# Fitting an antibody to an RHS repeat protein

How can antibody loops grip a surface that mixes flat strands with an acidic loop? The strands offer aromatic rings, small aliphatic groups and threonines, while the loop presents aspartates and exposed backbone. Any polar group buried there needs a partner to replace the water it loses.

The target is an RHS repeat protein from Glaciecola sp. MH2013, possibly a single domain: MEQYTYDALNRLTSVTDNQGQSTTFEYYAVGNQAHIRYPNGLVSVSTFDSLNRVTSITTLDADDNVLTHYAYDLDATGRRTSLTEHTGRVSSFSYDARRLCQKVTAFIE

The starting binder is an antibody Fv: VH: EVQLVESGGGLMRPGGSLKLSCAASGFTFYESPMSWVRQTPEKRLEWVAYISDFRSKTYYADTEKGRFTISRDNAKNTLYLQLSSLKIEDTAMYYCVREIYERLAFAYWGQGTSVTVSS VL: DIKMTQSPSSMYASLGERVTFTCKASQDISNYFSWFQQRPGKSPKTLIYRASKLADGVPSRFSGSGSGQDYSLTISSLEYEDMGVYFCLQISKLPYTFGGGTKLELK

All structures and binding outcomes here are computed, not measured. Numbering runs sequentially along each chain. Each design modifies the best so far, called the working design.

## Light-chain S30K/S92Q/L94K

Is light-chain S30K/S92Q/L94K harmful or helpful? Helpful, the prediction says, and this becomes the working design.

In CDR-L3, K94 keeps leucine's backbone hydrogen bond to target N65 and adds hydrogen bonds to the backbone of target D63 and D64. Lysine plausibly suits this acidic loop. Light-chain positions 30 and 92 remain peripheral, though no substitution is tested alone.

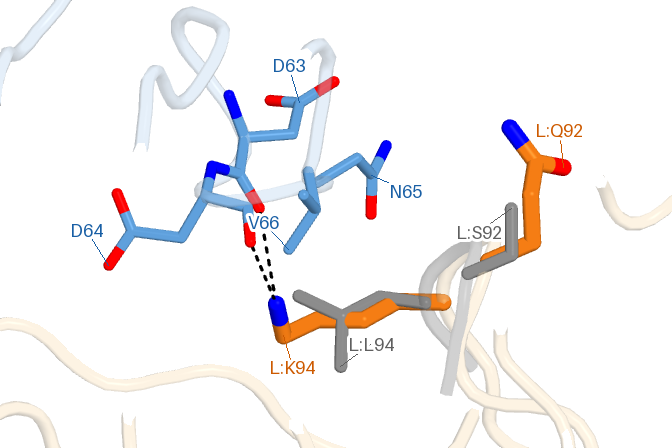
Light-chain L94K and S92Q near target D63, D64, N65 and V66, with old side chains gray, new ones orange and target residues blue. The close-ups each come from a single predicted structure, whose polar contacts are dashed; the text follows the consensus of the predictions, so the two can differ.

## Heavy-chain Y30F/E31N/S52E

If heavy-chain Y30F/E31N/S52E were built, would it outbind the working design? Probably not; it is predicted to fall short.

In CDR-H1, F30 lacks tyrosine's hydrogen bond to the target A29 backbone, while N31 still rests against target Y28. In CDR-H2, E52 forms a salt bridge with target R37 but approaches target D64, so repulsion may offset that gain.

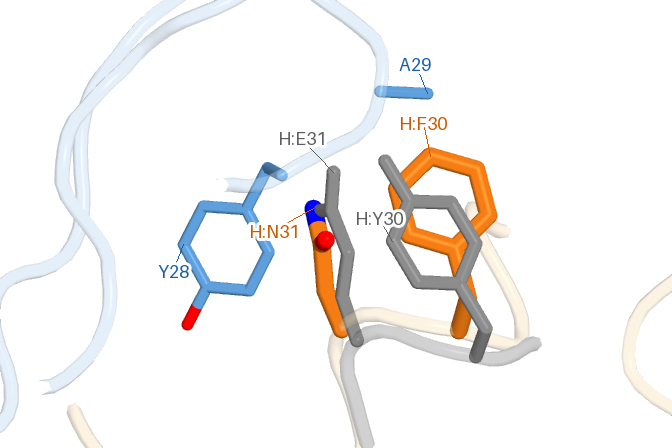
Heavy-chain Y30F and E31N beside target Y28 and A29.

## Heavy-chain L104Y with light-chain Y32K/Q92V

Does heavy-chain L104Y with light-chain Y32K/Q92V leave binding better or worse? Far worse, by prediction.

Heavy-chain L104 and light-chain Y32 ordinarily flank target V66, which light-chain Q92 grazes. The variant cannot be placed reliably, so its contacts offer no explanation.

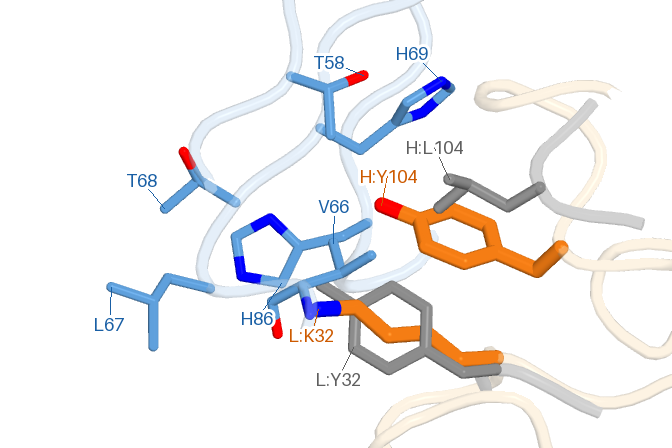
Light-chain Y32K and heavy-chain L104Y, overlaid on the earlier pose near target V66, H69 and H86.

## Heavy-chain E102S

Does heavy-chain E102S push affinity up or down? Predicted affinity goes sharply up, making this the working design.

Serine in CDR-H3 gives up glutamate's contacts with target T47 and T55 but keeps the backbone hydrogen bond to target H69. Heavy-chain R55 also settles against target H35 and V43. Perhaps glutamate's hydrogen bond to T55 does not repay the cost of stripping water from a charge.

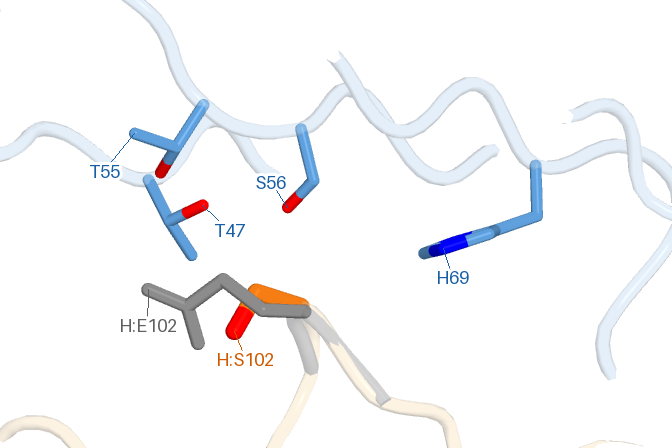
Heavy-chain E102S among target T47, T55, S56 and H69.

## Heavy-chain F54Y

Does heavy-chain F54Y cost any binding? Yes, a great deal in the model.

F54 in CDR-H2 nestles among target E26, Y28, A34 and H35, whereas tyrosine retains only Y28. The niche seemingly cannot accommodate an added hydroxyl.

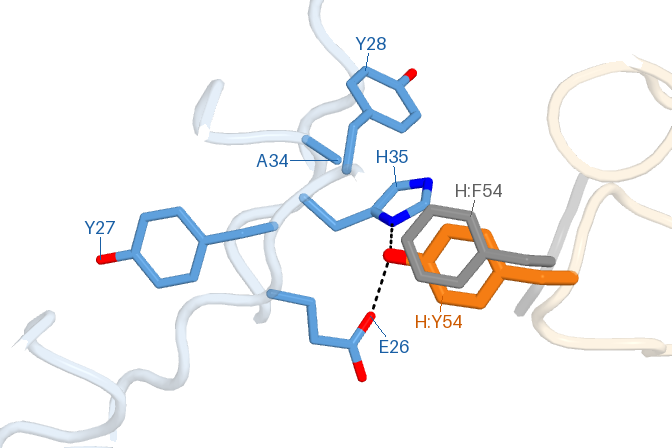
Heavy-chain F54Y beside target E26, Y28, A34 and H35.

## Heavy-chain Y30E/S52K/Y59Q

Would heavy-chain Y30E/S52K/Y59Q be a gain or a loss? A large predicted loss.

E30 preserves the bond to target A29, K52 pairs with target D64, and Q59 replaces packing on target D63 with a bond to its backbone. However, heavy-chain F54 loses target A34, and heavy-chain R55 loses its packing against target H35 and R37. The new polar contacts apparently cannot compensate.

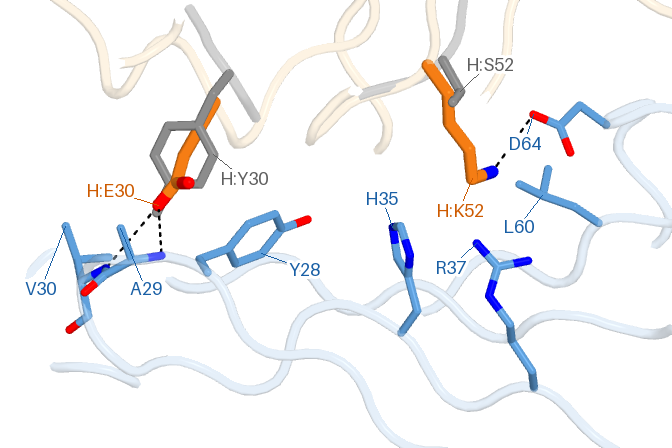
Heavy-chain Y30E and S52K near target Y28, A29, H35 and D64.

## Heavy-chain Y101F

Is heavy-chain Y101F harmful or helpful? Harmful, according to the model.

The CDR-H3 ring keeps target V45 but trades target T47 for T58 and L60. Tyrosine's hydroxyl may favor the original placement, although no hydrogen bond accounts for this.

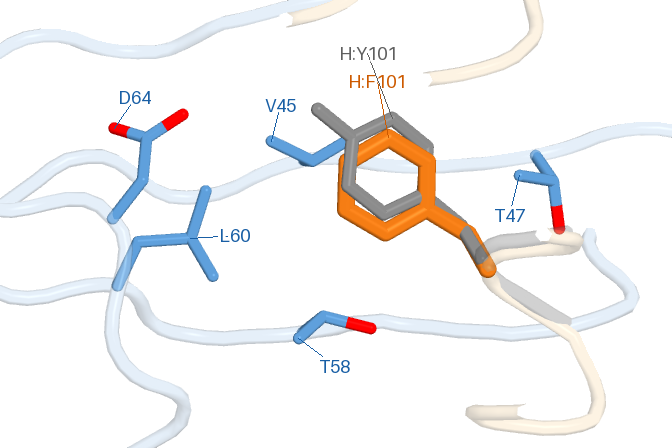
Heavy-chain Y101F near target V45, T47, T58 and L60.

## Heavy-chain R55G

Would a heavy-chain R55G variant beat the working design? Probably not; predicted binding falls far short.

This CDR-H2 arginine lies against target H35, R37 and V43 and forms a salt bridge with target D64. Glycine makes no lasting contact. Arginine's reach and charge seem worth its proximity to the positive R37.

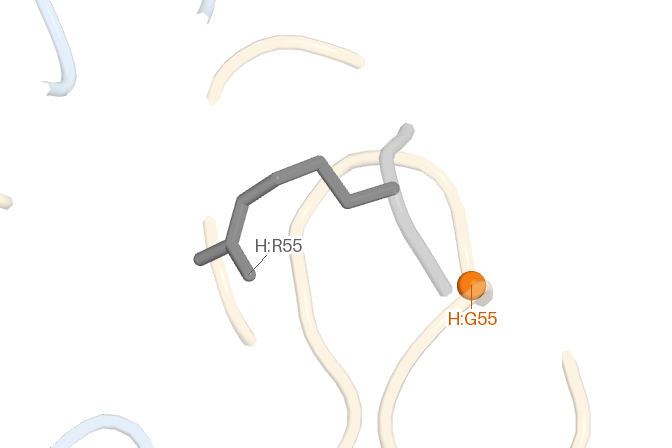
Heavy-chain R55G with the old binder overlaid on the new pose, where no target residue is near enough to draw.

## Heavy-chain F54M/Y101M with light-chain Q92S

Is binding better or worse with heavy-chain F54M/Y101M and light-chain Q92S? Much worse, as modelled.

Heavy-chain M54 loses target A34, and M101 exchanges target V45 for T58. Light-chain position 92 stays marginal. Flexible methionines may fit these strands less well than rings, though their effects are not separated.

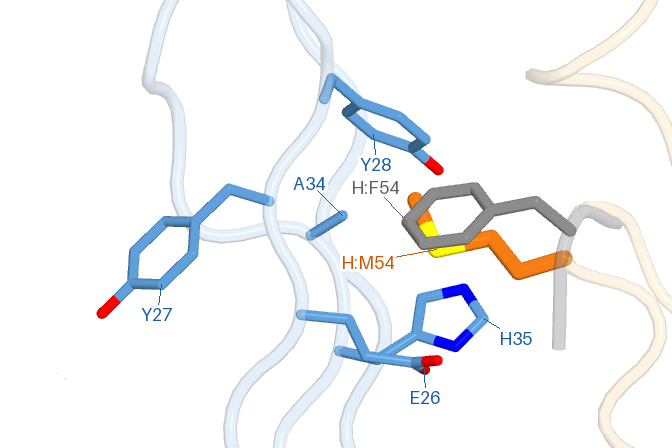
Heavy-chain F54M beside target E26, Y28, A34 and H35.

## Light-chain Y32R

Which way does light-chain Y32R move affinity? Neither way, the prediction suggests, so tyrosine stays.

Tyrosine in CDR-L1 leans on target V66 and H86. Arginine keeps the V66 packing and hydrogen-bonds to both backbones, apparently an even trade.

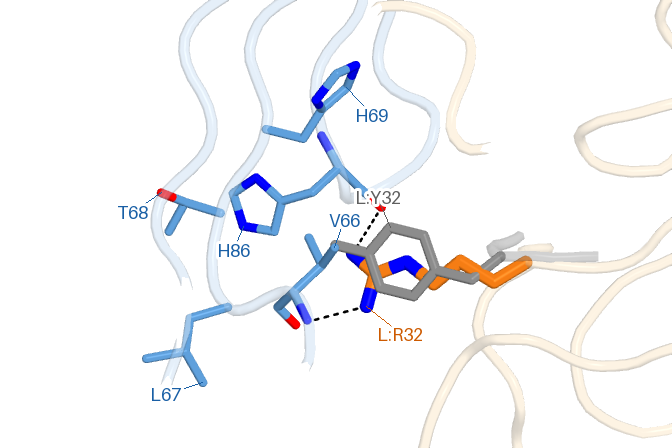
Light-chain Y32R near target V66 and H86.

## Heavy-chain Y50R/K57Q/Y59F

Does heavy-chain Y50R/K57Q/Y59F cost any binding? Yes, predicted binding drops.

In CDR-H2, R50 replaces tyrosine's hydrogen bond to target D64 with a salt bridge, while heavy-chain R55 loses its own bridge there. Q57 leaves the target A62 backbone for target R37, and F59 shifts from target D63 to D64. The charge pairing seems merely rearranged.

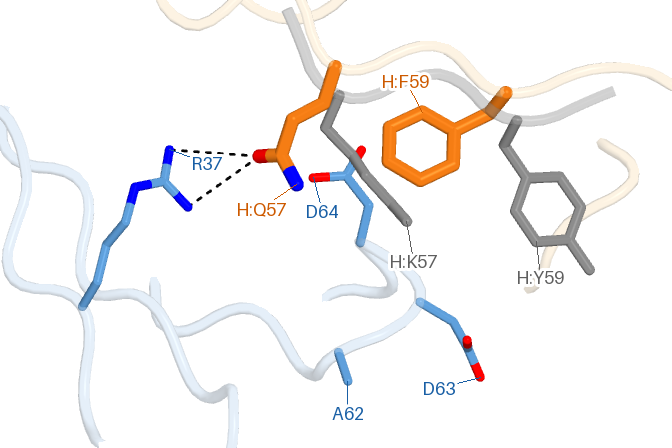
Heavy-chain K57Q and Y59F near target R37, A62, D63 and D64.

## Heavy-chain Y30K/E31I/S52H

Is heavy-chain Y30K/E31I/S52H a gain or a loss? A substantial loss, by computation.

K30 abandons target Y28 and A29, though I31 still touches Y28. H52 bonds to target D64 as heavy-chain Y50 loses that bond. The missing CDR-H1 anchor may contribute.

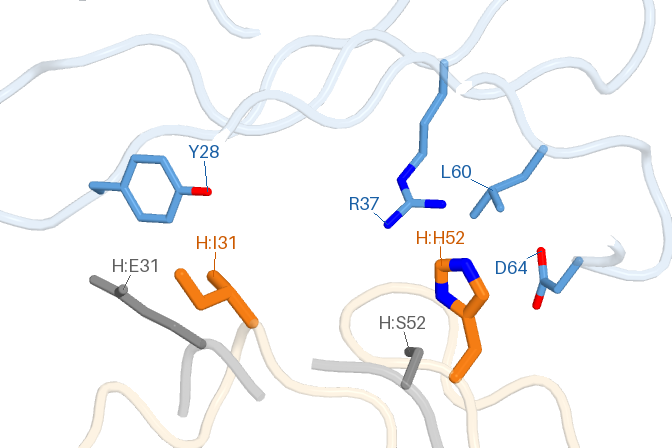
Heavy-chain E31I and S52H near target Y28, R37, L60 and D64.

## Heavy-chain D53E/L104M with light-chain N31F

Is heavy-chain D53E/L104M with light-chain N31F harmful or helpful? Very harmful, the model indicates.

Beforehand, heavy-chain D53 hydrogen-bonds to target H35, heavy-chain L104 covers target V66 and H69, and light-chain N31 skims target G88. No dependable pose emerges afterward, leaving the cause unresolved.

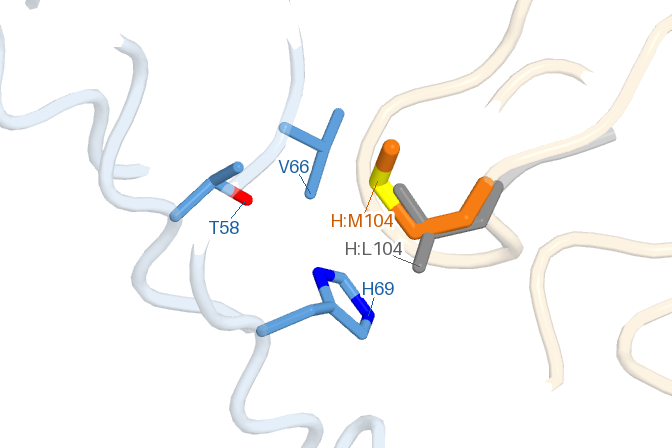
Heavy-chain L104M near target T58, V66 and H69.

## Heavy-chain K57R/S102I/L104V

Would heavy-chain K57R/S102I/L104V outbind the working design? Probably not; it is predicted to trail badly.

R57 gains a salt bridge with target D64 but nears the like-charged target R37. I102 adds packing against target T55 and S56, while V104 keeps leucine's partners. Heavy-chain Y30 and R55 both lose contacts, so bulk at 102 or repulsion at 57 may unsettle the fit.

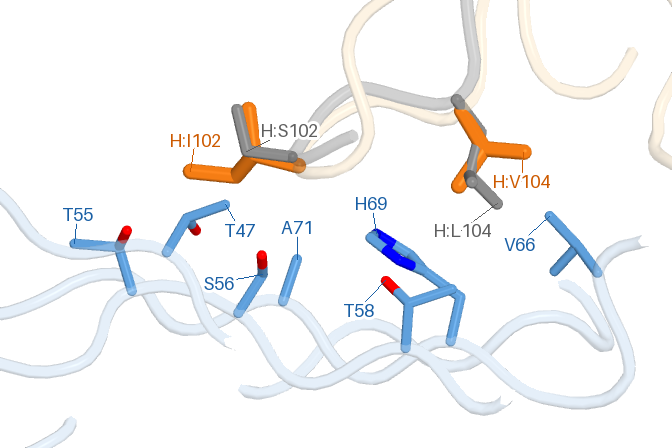
Heavy-chain S102I and L104V near target T55, S56, V66 and H69.

## Heavy-chain Y59A/L104E with light-chain R50T

Does heavy-chain Y59A/L104E with light-chain R50T leave binding better or worse? Far worse, in the prediction.

Heavy-chain A59 lets go of target D63, heavy-chain E104 of target V66 and H69, and light-chain T50 of target T84. The shorter side chains probably cannot reach, and a carboxylate is a poor partner for valine.

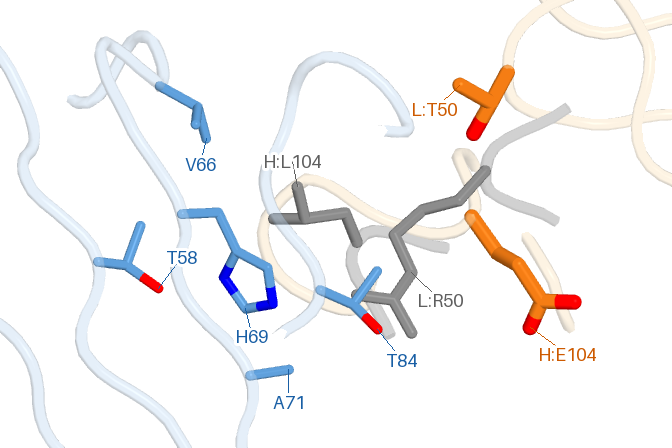
Light-chain R50T and heavy-chain L104E near target V66, H69 and T84.

## Heavy-chain Y30R/D53A/S102T

Does heavy-chain Y30R/D53A/S102T send affinity up or down? Steeply down, as computed.

R30 swaps target Y28 and A29 for the target Y27 backbone, and A53 cannot keep aspartate's hydrogen bond to target H35. T102 adds contact with target T47. Lost anchoring is a plausible cause, but threonine's share is unknown.

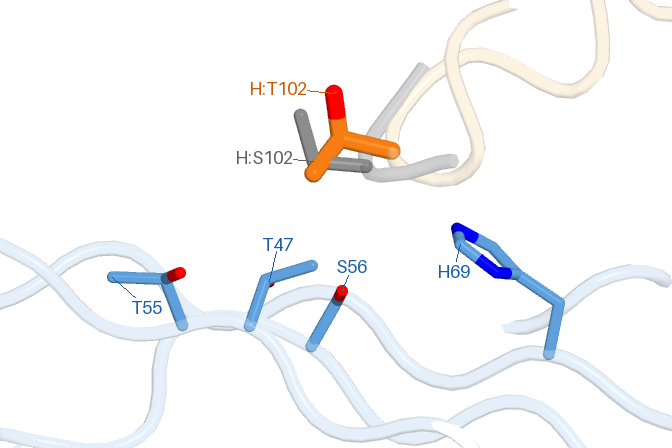
Heavy-chain S102T among target T47, T55, S56 and H69.

## Heavy-chain R55G/Y101F with light-chain K93A

Is there a binding cost to heavy-chain R55G/Y101F with light-chain K93A? Yes, a large predicted one.

Heavy-chain G55 again forfeits arginine's contacts, and F101 again leaves target T47. Each is unfavorable alone, which probably explains the result. Light-chain position 93 only brushes target N65, as lysine or alanine.

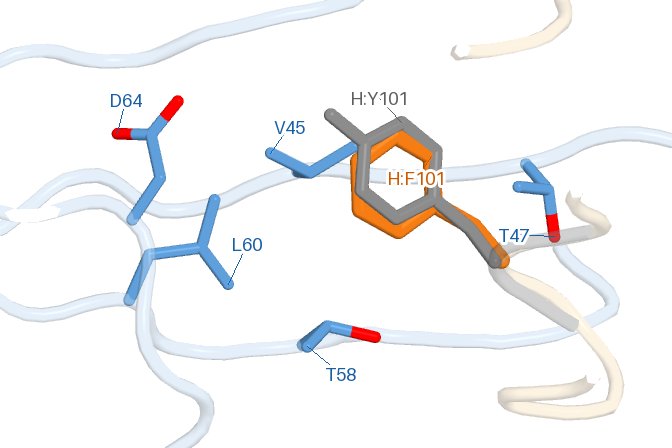
Heavy-chain Y101F near target V45, T47, T58 and L60.

## What this target wants

The best design combines light-chain S30K/S92Q/L94K with heavy-chain E102S. It has a confidently modelled interface and is predicted to bind far better than the start.

Its sequence is: VH: EVQLVESGGGLMRPGGSLKLSCAASGFTFYESPMSWVRQTPEKRLEWVAYISDFRSKTYYADTEKGRFTISRDNAKNTLYLQLSSLKIEDTAMYYCVREIYSRLAFAYWGQGTSVTVSS VL: DIKMTQSPSSMYASLGERVTFTCKASQDIKNYFSWFQQRPGKSPKTLIYRASKLADGVPSRFSGSGSGQDYSLTISSLEYEDMGVYFCLQIQKKPYTFGGGTKLELK

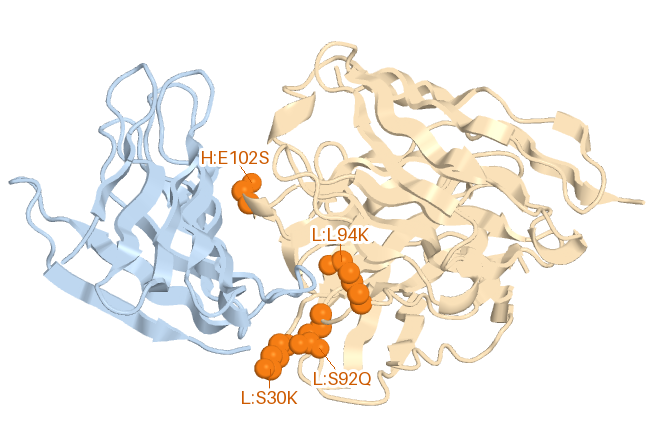
The final complex, with the target pale blue, the binder pale orange and side chains that differ from the start as orange spheres.

The predictions most clearly favor four heavy-chain residues: phenylalanine at 54 against target Y28, A34 and H35; arginine at 55 reaching target V43 and D64; tyrosine at 101 over target V45 and T47; and a small, neutral serine at 102, whose backbone bonds to target H69.

Less directly, they support heavy-chain Y30 and D53 as hydrogen-bonding anchors, hydrophobic heavy-chain L104 against target V66, and heavy-chain Y50, K57 and Y59 with light-chain K94 around the acidic loop. Light-chain position 32 accepts tyrosine or arginine.

They argue against adding a hydroxyl at heavy-chain 54, removing one at 101, stripping the side chain at 55, or placing glutamate at 102. Designs that add salt bridges while disturbing the existing packing also fare poorly in the model.